The target is the DUF1428 domain-containing protein from unclassified Massilia, and the binder is a nanobody; residues in both are numbered sequentially along the chain shown.

Target sequence: MSRRCAAIWREFGAQEFRECVADDVKPGKLTSFPQSVDLRDGELVVFSWIVYPSRARRDEVNAKVMDDPRMAEFMKPENIPFDGKRMMIGGFEMVVDA

Starting nanobody, the first baseline: QVQLQESGGGLVQPGGSLRLSCAASGSDFYIYYLGWYRQPPGKQREWVATIYTRGSTKYADSVKGRFAISRDNAKNTVYLQMNDLKPEDTAVYYCNANYLFQHSWGQGTQVTVSS

Every structure and every outcome below is a prediction model's view of the interface, not a laboratory measurement.

The first candidate carries Y33I + Y52L, one change in CDR1 and one in CDR2. The interface with the target after Y33I + Y52L is plausibly much more stable, so both changes join the baseline. Tyr33 of the binder had hydrogen-bonded through its side chain to the backbone of target Met66 and rested against Met66, Ala72 and Met75. Ile33 gives up that bond and Met75 but keeps Met66 and Ala72. At position 52, Tyr had only grazed Ala72, while Leu lies against Asp67, Pro69 and Ala72. A likely reason is that compact, greasy side chains suit this largely nonpolar patch, though the pair doesn't show which change matters more.

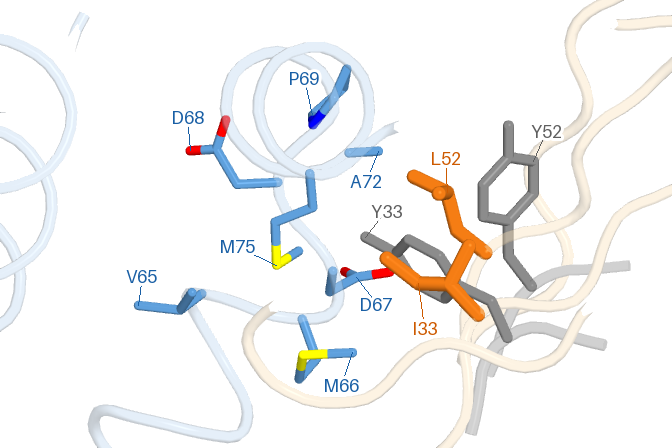
Y33I + Y52L beside target residues Met66, Asp67, Pro69, Ala72 and Met75, with the old side chains in gray, the new ones in orange and the target's residues in blue. Only one of the repeated predictions is pictured each time, with dashes for its possible hydrogen bonds; the text follows the consensus of the predictions, so the two can differ.

Next comes Y99I + L100I, two neighbors in CDR3. Assuming the binder acquires Y99I + L100I, the complex with the target is predicted to be much less stable, and the baseline stays put. Tyr99 had touched target Met66 and Ile89; Ile99 keeps only Met66. Leu100 had sat against Trp9, Asn62 and Met66; Ile100 keeps only Trp9. Isoleucine is as greasy as leucine but differently branched, so shape probably matters here as well as greasiness. The two changes came together, so the blame can't be divided.

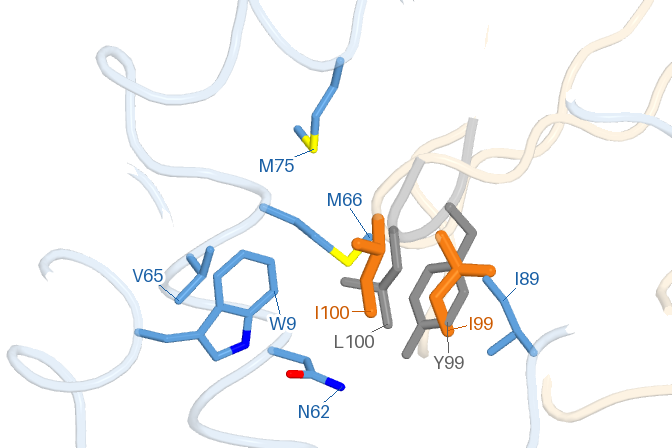
Y99I + L100I near target residues Trp9, Asn62, Met66 and Ile89.

L52V + T53W returns to CDR2. Our model estimates that L52V + T53W diminishes binding, so the baseline is kept. Leu52 had reached target Asp67, Pro69 and Ala72, and the shorter Val52 holds on to Asp67 alone. Thr53 had rested on Met66; Trp53 moves over to Asp67 instead. The loss may come from valine being too small to cover what leucine covered, but the much larger tryptophan next door could equally be at fault.

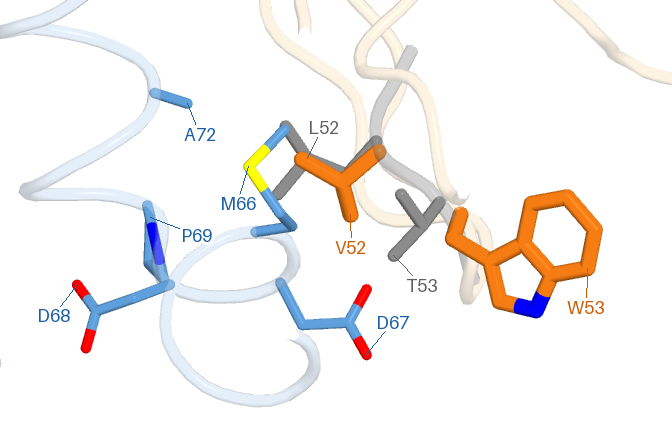
L52V + T53W near target residues Met66, Asp67, Pro69 and Ala72.

I31A + L52A trims one side chain in CDR1 and one in CDR2. The predicted outcome of I31A + L52A is that it strongly destabilizes the complex with the target, and neither change is kept. Residue 31 makes only marginal contact with target Met66, before and after. Ala52, by contrast, loses all of leucine's steady contacts with Asp67, Pro69 and Ala72. Nearby, binder Thr53 turns from Met66 to a hydrogen bond with Asp67, and Tyr99 gains one with Asn62, yet these don't rescue the design. The contacts point to the missing bulk at position 52, although the two changes aren't tested apart.

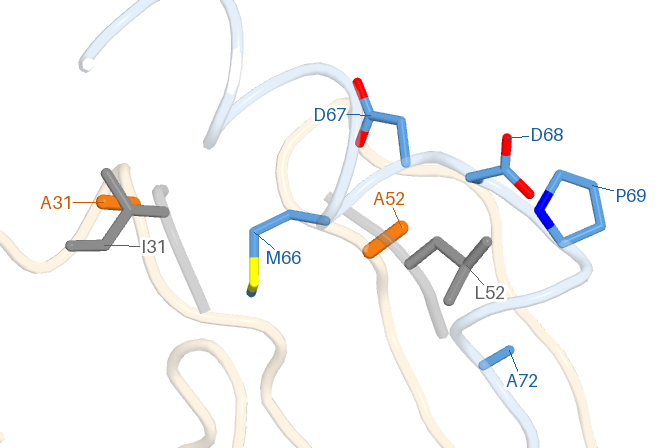
I31A + L52A near target residues Met66, Asp67, Pro69 and Ala72.

The following candidate makes a single CDR3 change, Y99M. For Y99M, the predicted outcome is a loss of affinity, and the baseline keeps its tyrosine. Tyr99 lies against target Met66 and Ile89, whereas Met99 makes only slight contact with either. Binder Gln102 does pick up contact with Met87, which evidently isn't enough. Methionine is nonpolar but flexible and has no ring, so a plausible reading is that the broad aromatic face of tyrosine covers this spot better.

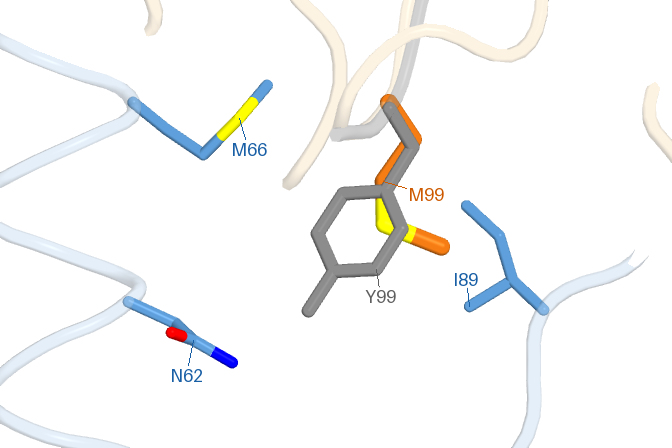
Y99M near target residues Asn62, Met66 and Ile89.

N96Y works at the start of CDR3, where Asn96 has no steady contact with the target. N96Y is predicted to be favorable for binding, and it becomes part of the baseline. Tyr96 hydrogen-bonds through its side chain to the backbone of target Met75 and rests against Pro77. Around it, binder Asn98 gains a bond to the same Met75 backbone, Tyr37 reaches Glu78 and Phe101 reaches Phe74, while His103 lets go of Lys76. The gain probably comes from a large side chain, both aromatic and polar, filling a place that had been idle.

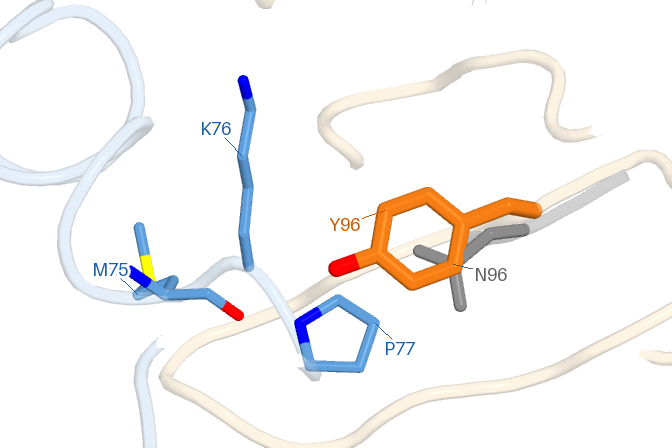
N96Y near target residues Met75, Lys76 and Pro77.

L52H + L100F changes a leucine in each of two loops, CDR2 and CDR3. The interface with the target after L52H + L100F is plausibly much less stable, so both leucines remain. In the baseline, Leu52 covers target Asp67, Pro69 and Ala72, and Leu100 sits against Trp9 and Met66. With the changes, the model can't settle on a position for either new side chain, so there are no new contacts to interpret. Polar histidine and bulky phenylalanine may both fit poorly where leucine was, but the pair leaves their shares unknown.

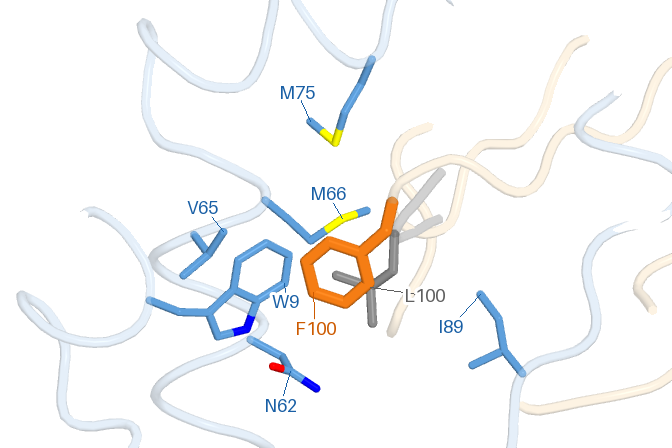
L100F, from the L52H + L100F candidate, near target residues Trp9, Asn62, Met66 and Ile89.

H103Y swaps one ring for another near the end of CDR3. Assuming the binder acquires H103Y, the complex with the target is predicted to be as stable as before, and the baseline isn't changed. His103 bonds through its side chain to the backbone of target Met75 and touches Pro77, Ile80 and Gly84. Tyr103 drops the Met75 bond, makes a side-chain bond to the backbone of Gly84 and adds contact with Lys85. The backbone-to-backbone bond with Gly84 persists in both. One hydrogen bond seems to be traded for another, which would fit the even result.

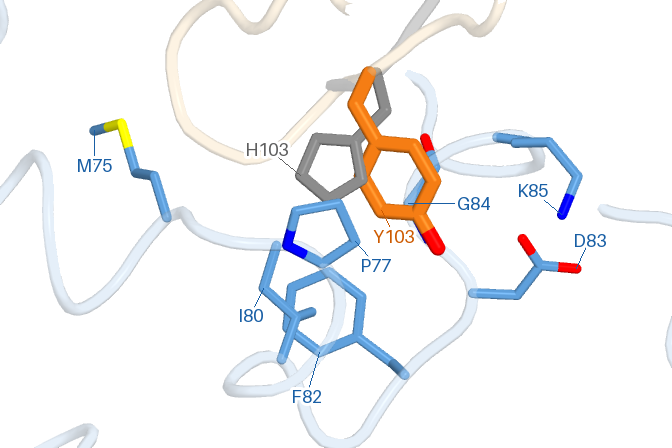
H103Y near target residues Met75, Pro77, Ile80, Gly84 and Lys85.

Y99F + H103Y combines that same tyrosine with a change at position 99. Our model estimates that Y99F + H103Y does not change binding, and again the baseline stands. Tyr103 makes the same trade as before. Phe99 keeps its hold on target Met66 but gives up Ile89. Since phenylalanine is tyrosine without the hydroxyl, the ring is probably the more important part of residue 99, at least alongside Tyr103.

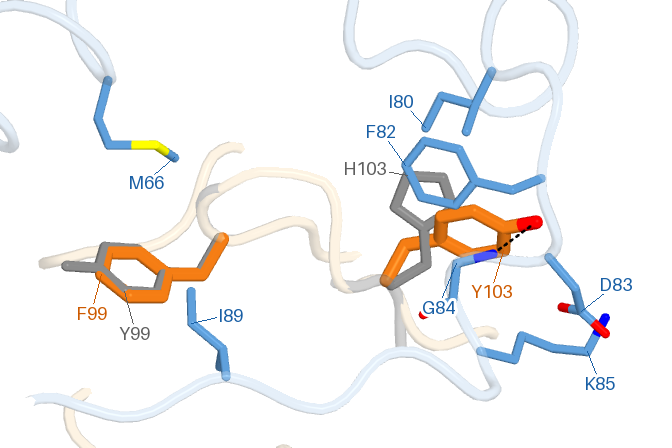
Y99F + H103Y near target residues Met66, Ile80, Gly84, Lys85 and Ile89.

L100G + F101Y alters two adjoining CDR3 residues. The predicted outcome of L100G + F101Y is that it strongly destabilizes the complex with the target, so the baseline keeps Leu100 and Phe101. Phe101 is the binder's most connected side chain, touching target Cys5, Trp9, Met71, Phe74, Met75, Ile80, Phe82 and Met87. Leu100 adds Trp9 and Met66. Neither replacement is placed with confidence. Glycine removes the side chain altogether, and tyrosine brings a polar hydroxyl into mostly greasy surroundings; either could be responsible.

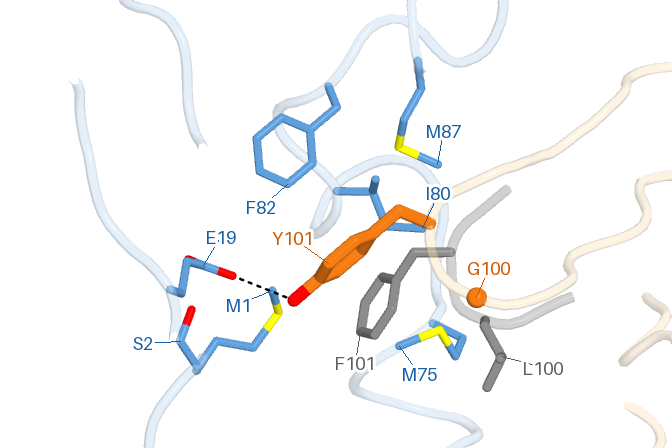
L100G + F101Y near target residues Met75, Ile80, Phe82 and Met87.

I33L + K58I pairs a subtle CDR1 swap with the loss of a positive charge in CDR2. For I33L + K58I, the predicted outcome is no change in affinity, and the baseline is left alone. Ile33 touches target Met66 and Ala72; Leu33 retains only Ala72. Lys58 had little more than a brush with Glu73, and Ile58 has no steady contact. Leucine and isoleucine are similar in size and greasiness, which may be why the swap is tolerated.

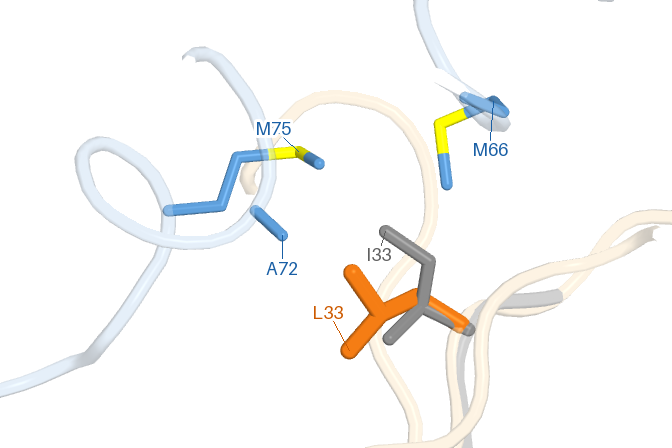
I33L, from the I33L + K58I candidate, near target residues Met66, Ala72 and Met75.

L100H tests position 100 by itself. L100H is predicted to be unfavorable for binding, and leucine stays in the baseline. The contacts alone wouldn't suggest this: His100 still touches target Trp9 and Met66, and adds Asn62, Ile89 and a hydrogen bond to Asn62. Elsewhere, binder Gln1 loses its side-chain bond to the backbone of Lys85. Perhaps a polar ring pays a price for being buried beside Trp9 and Met66, but the contact list doesn't settle it.

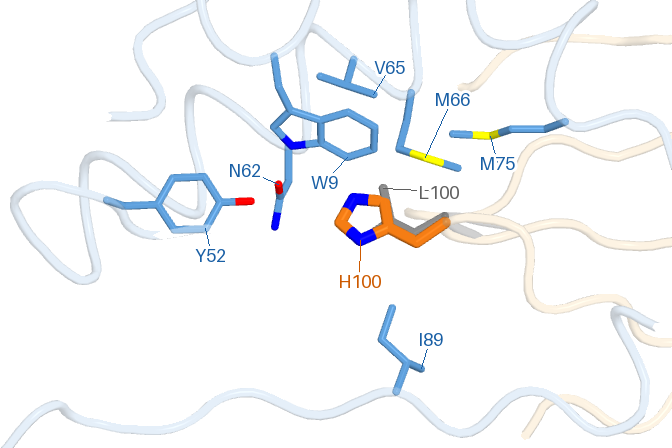
L100H near target residues Trp9, Asn62, Met66 and Ile89.

Y99E puts a negative charge in CDR3. The interface with the target after Y99E is plausibly much less stable, so the baseline keeps Tyr99. Tyr99 lies against target Met66 and Ile89, and Glu99 keeps only Ile89. Binder Tyr96 also loses its bond to the Met75 backbone and its contact with Pro77. A charged side chain with no ring is likely a poor partner for these two greasy target residues.

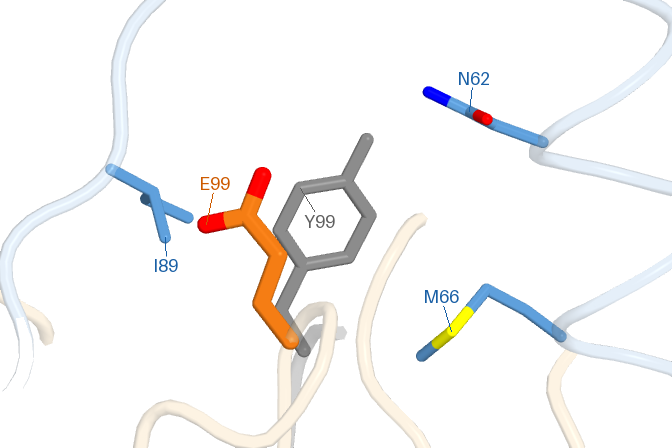
Y99E near target residues Asn62, Met66 and Ile89.

N98V + H103Y brings Tyr103 back, now with a change at position 98 of CDR3. Assuming the binder acquires N98V + H103Y, the complex with the target is predicted to be more stable, and both changes enter the baseline. Asn98 had bonded to the backbone of target Met75 and rested against that residue; Val98 keeps only the contact. Tyr103 bonds to the Gly84 backbone and touches Ile80, Asp83, Gly84 and Lys85. H103Y alone was neutral on this same baseline, so the gain seems to need N98V, perhaps because a greasy side chain suits Met75. N98V wasn't tried alone, so a joint effect remains possible.

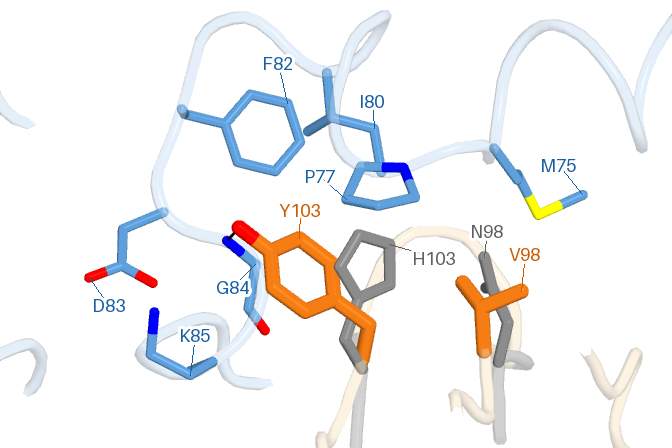
N98V + H103Y near target residues Met75, Ile80, Asp83, Gly84 and Lys85.

Y96I + L100E changes two CDR3 contacts at once. Our model estimates that Y96I + L100E strongly diminishes binding, and the baseline is unchanged. Ile96 still touches target Pro77 but loses Lys76 and the bond to the Met75 backbone. Glu100 bonds to Asn62 but no longer lies against Trp9 or Met66. Replacing a greasy side chain with a charged one beside Trp9 and Met66 is a plausible cause, with the lost tyrosine a possible second.

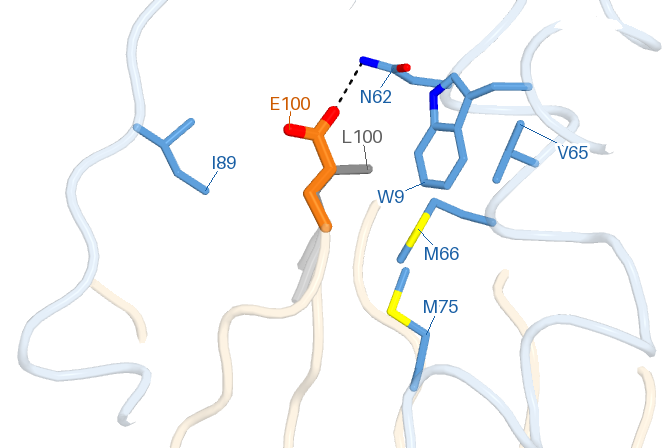
L100E, from the Y96I + L100E candidate, near target residues Trp9, Asn62 and Met66.

L52F enlarges the CDR2 leucine. The predicted outcome of L52F is that it strongly destabilizes the complex with the target, and Leu52 stays. Phe52 touches only target Ala72, having lost Asp67 and Pro69. Binder Ile33 also loses Ala72, and Thr53 loses Met66. Tyr103 gains a bond to the Met75 backbone, without compensating. The larger, rigid ring is probably too big for the space leucine fills.

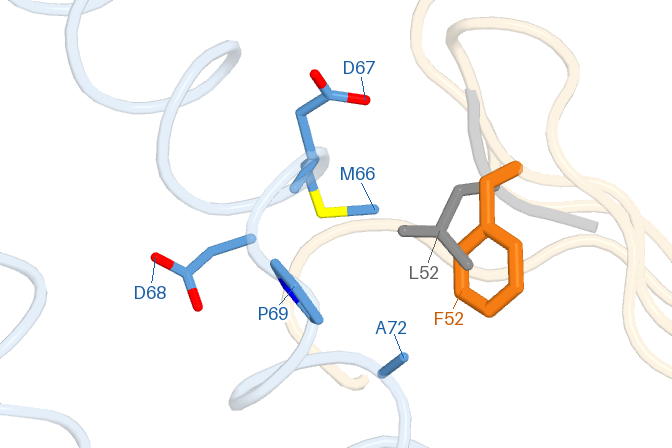
L52F near target residues Met66, Asp67, Pro69 and Ala72.

The best design overall is therefore the baseline carrying Y33I, Y52L, N96Y, N98V and H103Y, predicted to bind far better than the starting nanobody.

Final sequence: QVQLQESGGGLVQPGGSLRLSCAASGSDFYIYILGWYRQPPGKQREWVATILTRGSTKYADSVKGRFAISRDNAKNTVYLQMNDLKPEDTAVYYCYAVYLFQYSWGQGTQVTVSS

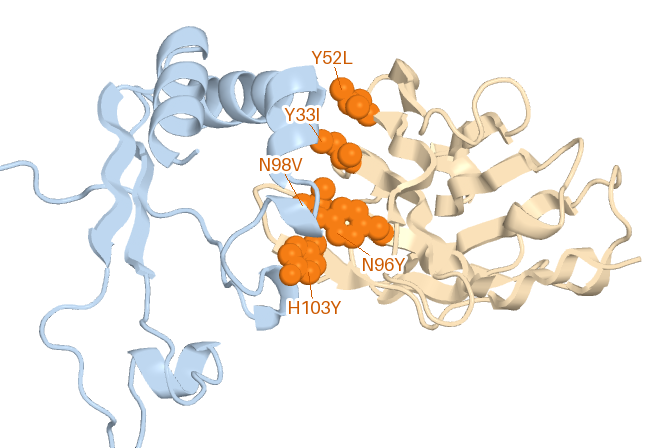
The whole final complex, with the target in pale blue, the binder in pale orange and the side chains that differ from the start shown as orange spheres.

What the predictions favor for this target is a mostly greasy binding surface with a few well-placed polar contacts. Position 52 wants leucine against target Asp67, Pro69 and Ala72: phenylalanine fails alone, and valine, alanine and histidine all appear in losing pairs. Position 100 also wants leucine, beside Trp9 and Met66. Histidine is worse there by itself, and isoleucine, phenylalanine, glycine and glutamate each belong to a losing pair. Position 33 accepts isoleucine or leucine near Ala72.

Position 99 favors an aromatic ring over Met66; methionine and glutamate both lose, while phenylalanine looks acceptable alongside Tyr103. Phe101 has the widest set of greasy contacts and is best left alone, though its only replacement was tested together with the loss of Leu100. Tyrosine at 96 earns its place through Met75 and Pro77. Valine at 98 looks helpful with Tyr103, while position 103 by itself takes histidine or tyrosine equally well.

Some contacts were never tested by substitution but seem worth keeping: the salt bridge from binder Arg54 to target Asp67, and the side-chain bond from Gln102 to the backbone of Met87. Above all, the predictions advise against putting charge at positions 99 or 100, and against assuming that an extra hydrogen bond makes up for a poor fit.